Q: The target is a ribbon-helix-helix domain-containing protein from Alphaproteobacteria.

Target sequence: MCHVFSGIAVAEYESETRSVRLAGYSTSIRLETMYWRVLEDLAREQGMTLPRFLTVLYEEVLEIHGEARNFASLLRCACLRSAEMERAKSVPVRVAA

Starting minibinder: QSIAARFLSNPRNRRLIRRMAREIMAREPGIDNKAQFDAAFDRVNASDPDPVRGLAAETGMSIDEARRFLRRQVGLFYIIYAAAQ

Structure prediction before any mutation:
Amino acid sequence: MCHVFSGIAVAEYESETRSVRLAGYSTSIRLETMYWRVLEDLAREQGMTLPRFLTVLYEEVLEIHGEARNFASLLRCACLRSAEMERAKSVPVRVAA
Amino acid sequence: QSIAARFLSNPRNRRLIRRMAREIMAREPGIDNKAQFDAAFDRVNASDPDPVRGLAAETGMSIDEARRFLRRQVGLFYIIYAAAQ
Repeated sequence: MCHVFSGIAVAEYESETRSVRLAGYSTSIRLETMYWRVLEDLAREQGMTLPRFLTVLYEEVLEIHGEARNFASLLRCACLRSAEMERAKSVPVRVAA
Repeated sequence: QSIAARFLSNPRNRRLIRRMAREIMAREPGIDNKAQFDAAFDRVNASDPDPVRGLAAETGMSIDEARRFLRRQVGLFYIIYAAAQ
């Protein structure tokens, strides 16, 4: 994409904090709006609300690591990976005009 | 509540998903896209069809429906587990 920076609206990379209940505690998560949009789409694909989806993911991270430090960072990585997997199933990449 | 949401709420089902995702990671290195993941899942299922057969029996889904459903759930969590390594 030749004009990536000129095509990104300021609102998309501004951070937004949302409160969710995770493991019985109210937790604040700060992510850029673009990531919230991806997470909402993933939750919708599973037929879940976003808070429910985040709770399931949080519980799985706890099972893997015993703790959930850097959960926001994990969510960003997962969003990026999800987008990469969806994009790569497309036809060969063409140079954008 | 959707069928997927009920399925994922059960810790036994989440343990199954974790086991399958880890098996795929171990047996099929180099998965970079959804098509590769789906093929890898289908190869693992071919060698051990019990998880899909069990889901079909429990839910009343056809074998193909259960396979596609479980593949979707494992694929979602495969991304999370790979990112969490």

A: Every structure here, and every gain, loss or tie, is computed rather than measured.

Q: What do I80→E and Y81→W do in the binder's helix 5?

A: They bring a large predicted loss. Originally I80 rests against target L57, while Y81 hydrogen-bonds to target E60 and touches I64. The variant has no reliable placement. Burying a charge beside leucine may be costly, but the bulkier tryptophan could also contribute.

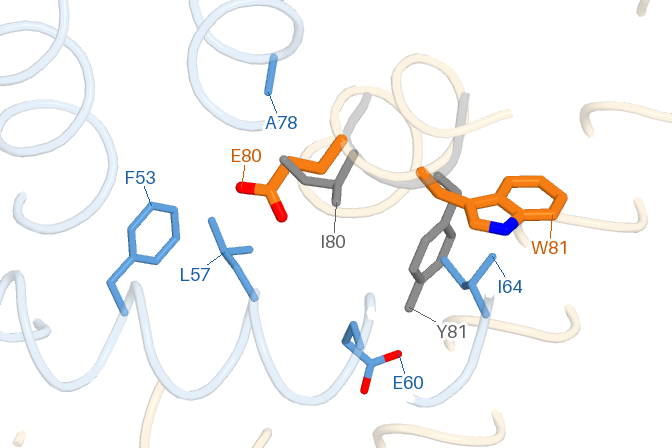
I80→E and Y81→W overlaid on the earlier pose, with old side chains gray, new ones orange, and target residues including L57, E60 and I64 blue. Dashes in these pictures mark polar contacts in a single prediction; the text goes by what most predictions agree on, which may be fewer bonds.

Q: And the milder L76→I and I80→L in that helix?

A: The prediction is essentially unchanged, so the start remains the incumbent. Position 76 keeps target Q46 and F53. L80 reaches beyond target L57 to V61 and L74, yet the pair shows no net benefit.

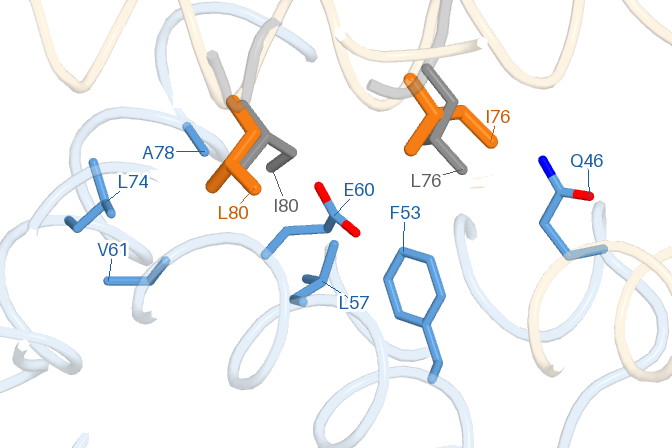
L76→I and I80→L near target Q46, F53, L57, V61 and L74.

Q: What about R72→K and F77→V, also in helix 5?

A: A large loss is predicted. R72 only grazes target Q46, whereas F77 covers target V56, L57 and E60. Removing that broad ring is the likelier cause, though the variant's pose is too uncertain to tell.

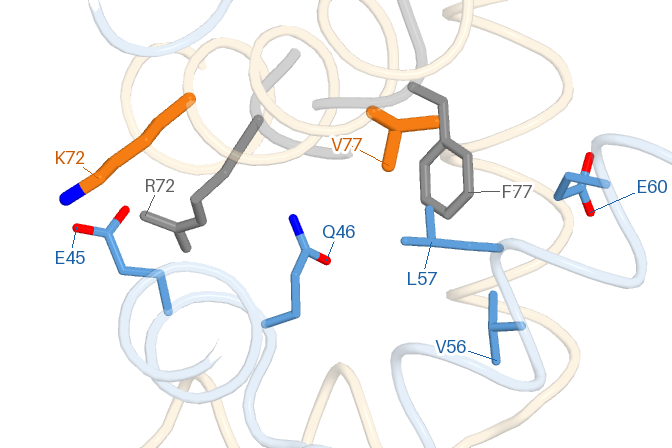
R72→K and F77→V beside target Q46, V56, L57 and E60.

Q: How do K34→R in helix 3 and G75→Y in helix 5 fare?

A: They give a predicted gain, and this design becomes the incumbent. K34 hardly reaches the target, but R34 forms a salt bridge with target E86 and a backbone-to-backbone hydrogen bond with M85. Where glycine makes no lasting contact, Y75 lies against target M85 and hydrogen-bonds to E86. Both plausibly suit this partly greasy, partly acidic patch, and neither can take sole credit.

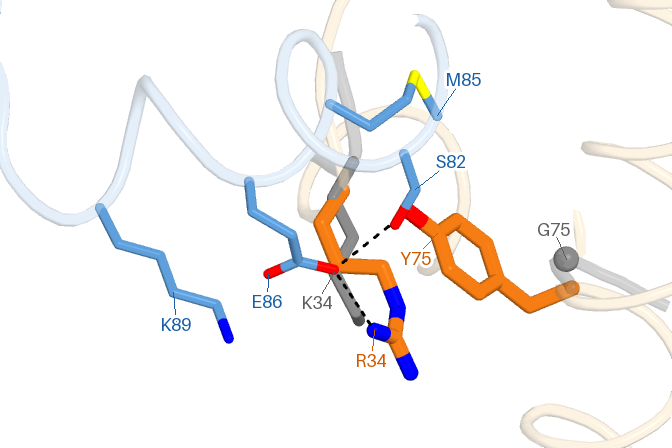
K34→R and G75→Y with target S82, M85, E86 and K89.

Q: What if R72→K is paired with I80→L?

A: The result is a predicted gain, and both carry forward. K72 retains the hydrogen bond from its backbone to target Q46. Position 80 keeps target L57 and E60 and adds I64 and L74. Leucine may fill this mostly nonpolar site better, although its earlier tie suggests that accompanying substitutions matter.

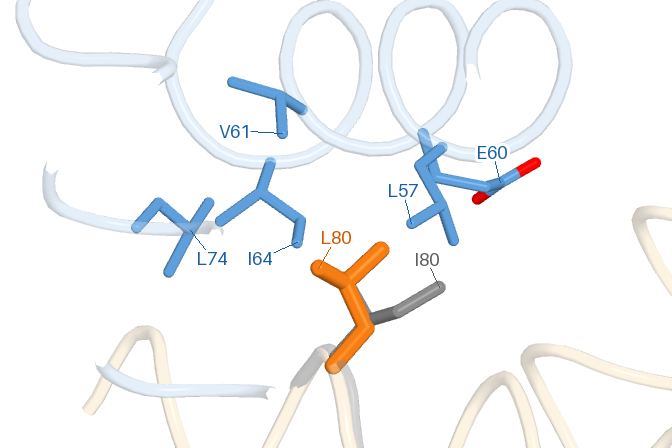
I80→L among target L57, E60, I64 and L74.

Q: What comes of I79→F and A83→S in helix 5?

A: The predicted loss is large. I79 spans target A78, R81, S82 and M85, of which phenylalanine keeps only R81. A83 nestles against target C77 and A78, while serine merely brushes H65. A rigid ring, a polar hydroxyl or both may spoil a close fit.

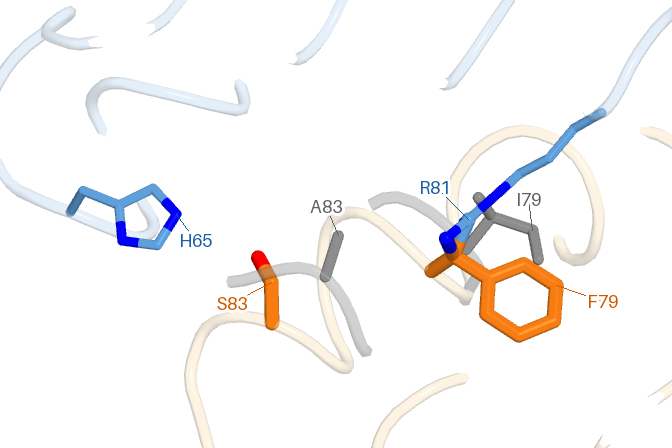
I79→F and A83→S near target H65 and R81, with the old binder overlaid on the new pose.

Q: And A4→D in helix 1 with R34→E?

A: That is a large predicted loss. D4 contacts target Q46 more closely, but E34 gives up arginine's salt bridges to target E45 and E86, and binder Y75 loses its hydrogen bond. Repulsion between acids is a reasonable inference.

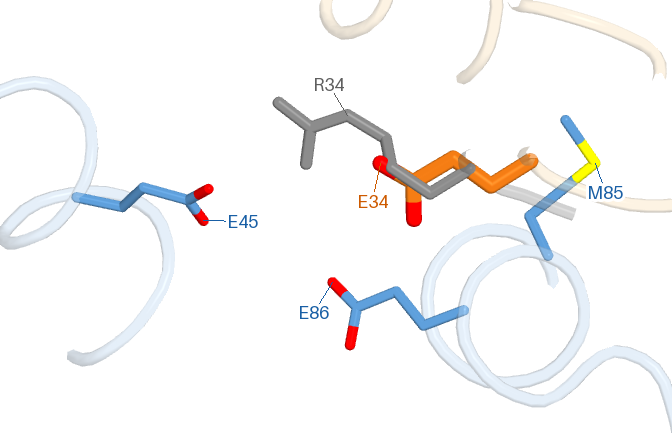
R34→E beside target E45, M85 and E86.

Q: How does helix 5 take A82→R and A83→R?

A: With a predicted loss. Both arginines contact target R81, and R83 keeps target C77 but loses A78. Long, positive side chains may sit poorly beside the target's arginine. New salt bridges from binder R14 and R15 to target E63 do not compensate.

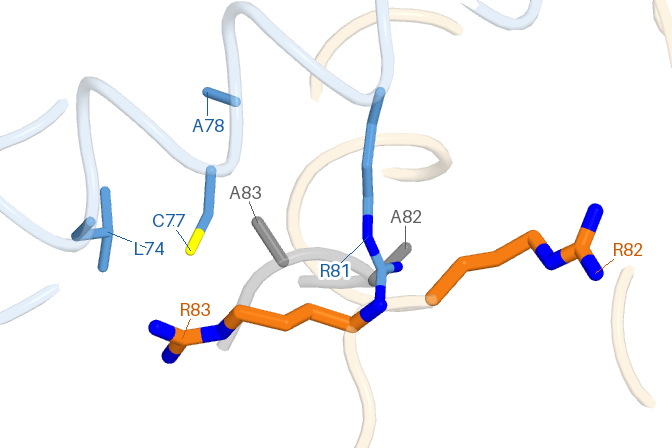
A82→R and A83→R near target C77, A78 and R81.

Q: What about D32→I in a loop, plus Y75→L and L76→R?

A: Together they produce a large predicted loss, with no dependable pose. D32 is peripheral, but leucine cannot reproduce Y75's hydrogen bond to target E86, and arginine puts charge where L76 meets target F53 and L57. Either could be responsible.

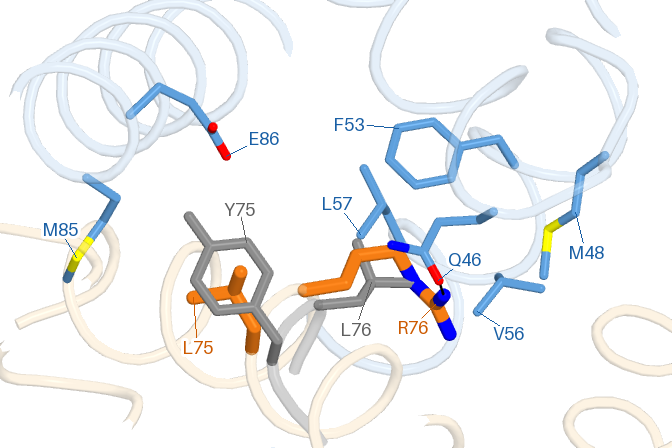
Y75→L and L76→R with target F53, L57, M85 and E86.

Q: And the loop substitutions Q1→D and I31→F, with L80→H?

A: This design suffers a large predicted loss and cannot be placed with confidence. In the incumbent, Q1 skims target R52, I31 leans on target M85, and L80 occupies the site around target L57 and L74. Histidine may be too polar there, but its effect is not isolated.

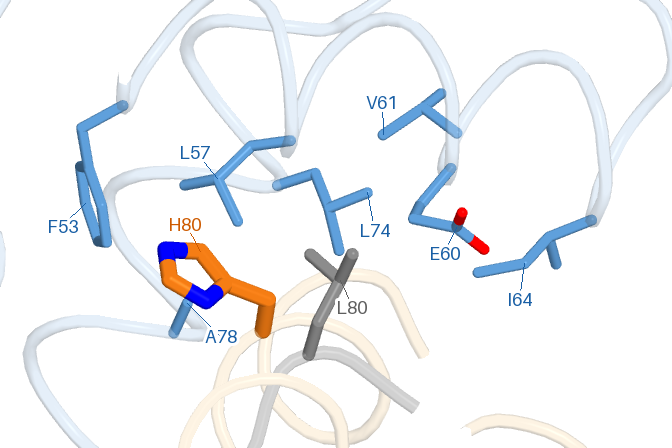
L80→H overlaid on the earlier pose, among target L57, I64 and L74.

Q: What happens with L80→R, A83→R and A84→T, all in helix 5?

A: A large predicted loss follows. The old side chains meet target L57, I64, L74, C77 and A78, a nonpolar surface that probably accommodates arginines badly. No trustworthy pose emerges to show new contacts.

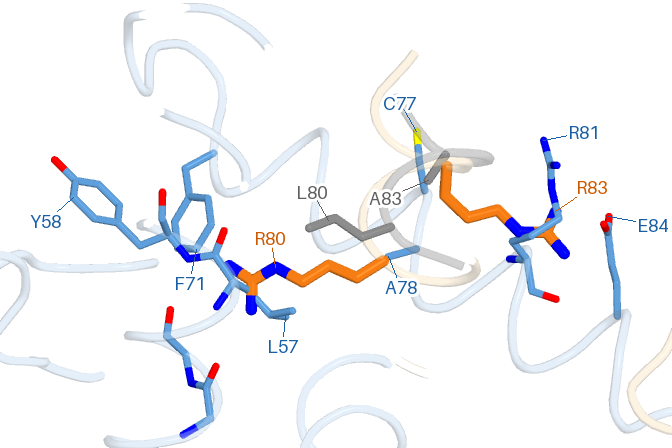
L80→R and A83→R overlaid on the earlier pose, near target L57, C77, A78 and R81.

Q: How about L8→Y in helix 1 and D32→T?

A: They are predicted to roughly tie with the incumbent, which stays. Y8 keeps target M48 and also touches V56, while position 32 remains marginal. Other contacts come and go, including the loss of binder Y75's hydrogen bond, and may cancel out.

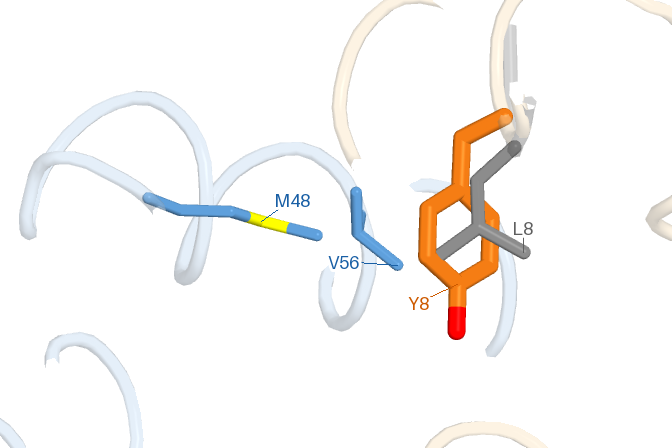
L8→Y beside target M48 and V56.

Q: What do Q73→L, A82→L and A84→L do in helix 5?

A: They yield a predicted gain, and all join the incumbent. L73 still only skims target Q46, and L82 stays against target R81. Position 84 shifts from target I64 to L74, and binder R14 and K72 gain hydrogen bonds to the target backbone at V56 and E45, respectively. Added nonpolar bulk may seat the helix better, though the credit cannot be divided.

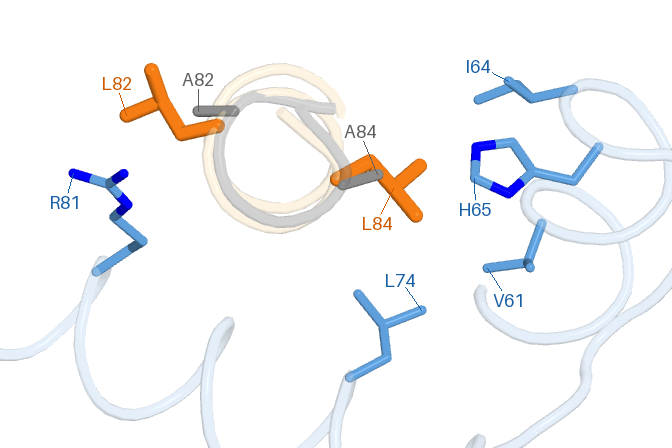
A82→L and A84→L with target I64, L74 and R81.

Q: And N33→L in a loop, with F77→L?

A: The prediction is a large loss, with the pose left uncertain. In the incumbent, N33 touches target A88 and F77 covers target V56 and E60. As with valine, losing the ring may be the problem, but the loop change could matter too.

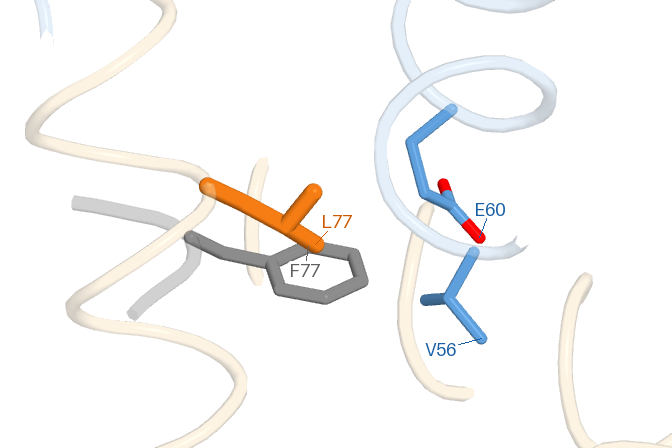
F77→L beside target V56 and E60.

Q: What about F77→S with A83→G?

A: These cause a large predicted loss. S77 hydrogen-bonds to target E60 but leaves V56, and G83 loses alanine's hold on target C77 and A78. The new bond seemingly cannot replace that packing, and glycine may also loosen the helix.

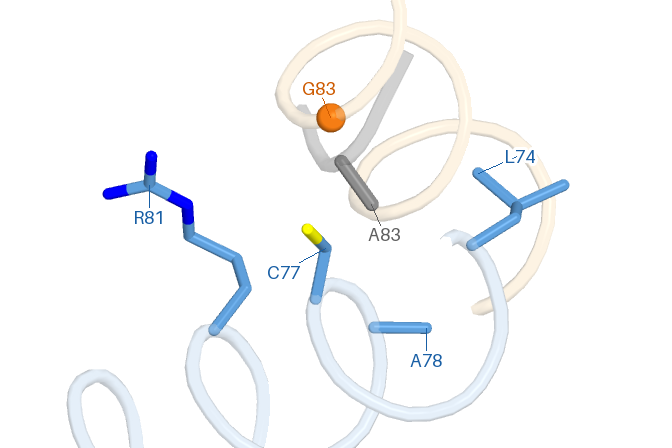
A83→G near target L74, C77, A78 and R81.

Q: How do I79→Y and the reversion L80→I compare?

A: They fall far behind, a large predicted loss. Y79 picks up target L42 but abandons A78 and M85, while position 80 trades target E60 and L74 for L57. Taken with the phenylalanine design, this suggests that rings fit poorly at 79.

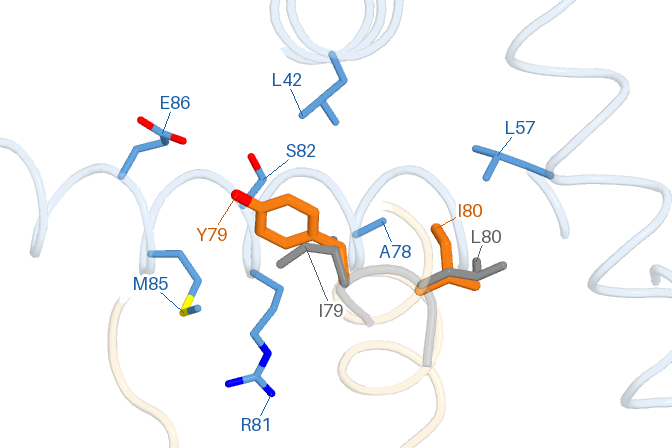
I79→Y and L80→I with target L42, L57, A78 and M85.

Q: And F37→R in helix 3, with L80→V?

A: Here too the predicted loss is large. The shorter V80 scarcely reaches target L57 and L74, and R37 loses a faint contact with target M85. Valine may underfill its site, or replacing F37 may disturb the binder's own fold.

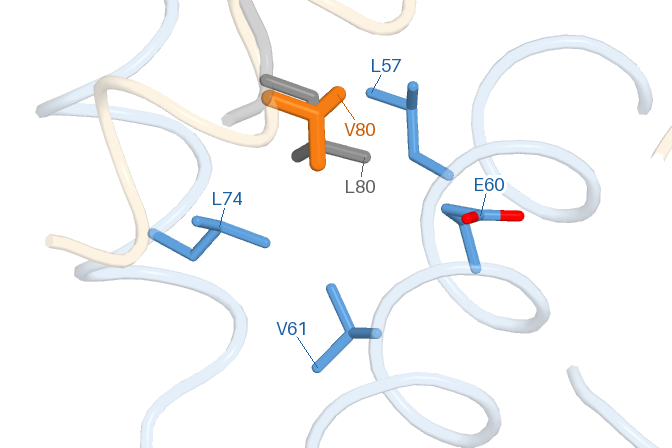
L80→V among target L57, E60, V61 and L74.

Q: What results from F77→H, L80→F and A83→T?

A: A large predicted loss. H77 keeps target E60 but not V56, F80 meets target L57, L74 and A78, and T83 swaps target A78 for L74. Packing remains extensive, so the contacts alone do not explain the size of the loss.

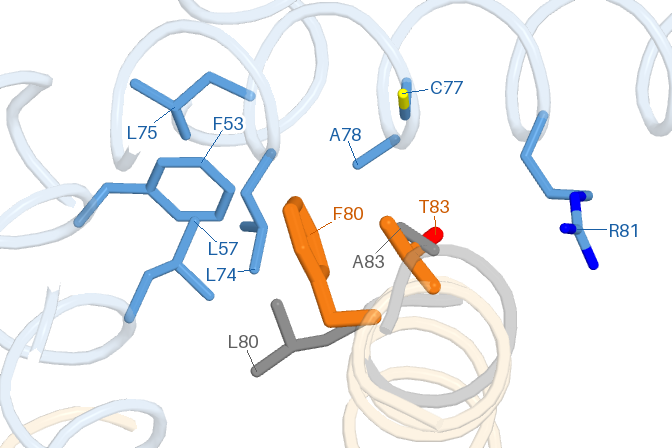
L80→F and A83→T near target L57, L74, C77 and A78.

Q: And R34→E combined with L80→I?

A: This pair gives a predicted loss. E34 preserves the backbone hydrogen bond with target M85 but forfeits the salt bridges to E45 and E86, and I80 no longer reaches target L74. Both may contribute.

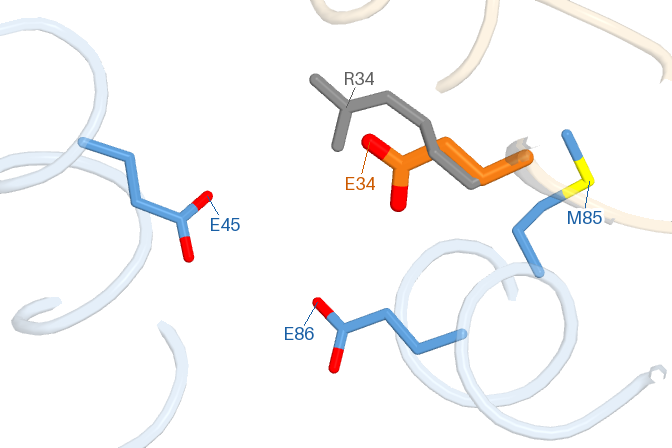
R34→E with target E45, M85 and E86.

Q: Which design comes out best overall?

A: The incumbent carrying K34→R, R72→K, Q73→L, G75→Y, I80→L, A82→L and A84→L, a large predicted gain over the start.

Its sequence: QSIAARFLSNPRNRRLIRRMAREIMAREPGIDNRAQFDAAFDRVNASDPDPVRGLAAETGMSIDEARRFLRKLVYLFYILYLALQ

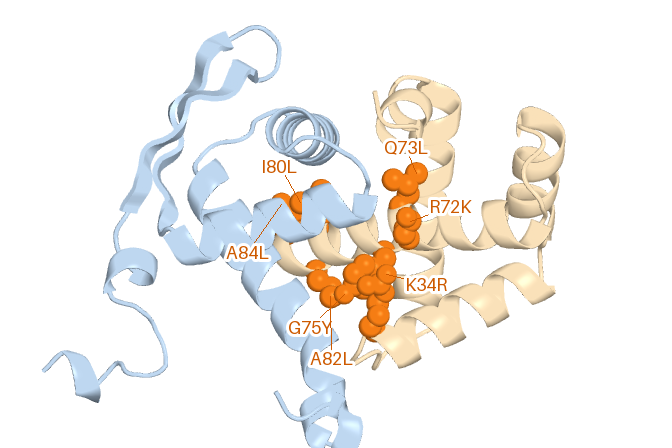
The final complex, with the target pale blue, the binder pale orange and side chains that differ from the start as orange spheres.

Q: So what does this target want from a binder?

A: The predictions favor a closely fitted, mostly nonpolar face on helix 5. Binder L76 meets target F53 and L57, with isoleucine apparently tolerated. F77 lays its ring over target V56 and E60, branched I79 sits by target A78 and M85, and small A83 fits against target C77 and A78. Leucines at 80 and 84 reach target L74, and another at 82 meets target R81.

Around that face, they favor positive charges and hydrogen-bond donors for the target's acids: binder R14, R18 and Y81 toward target E60, binder R34 toward target E45 and E86, and binder Y75 toward that same E86.

They disfavor charge at binder positions 76, 80 and 83, an acid at 34, rings at 79 or 80, a shorter side chain at 80, and replacing F77 or A83. Because every design combines substitutions, each of these preferences remains an inference.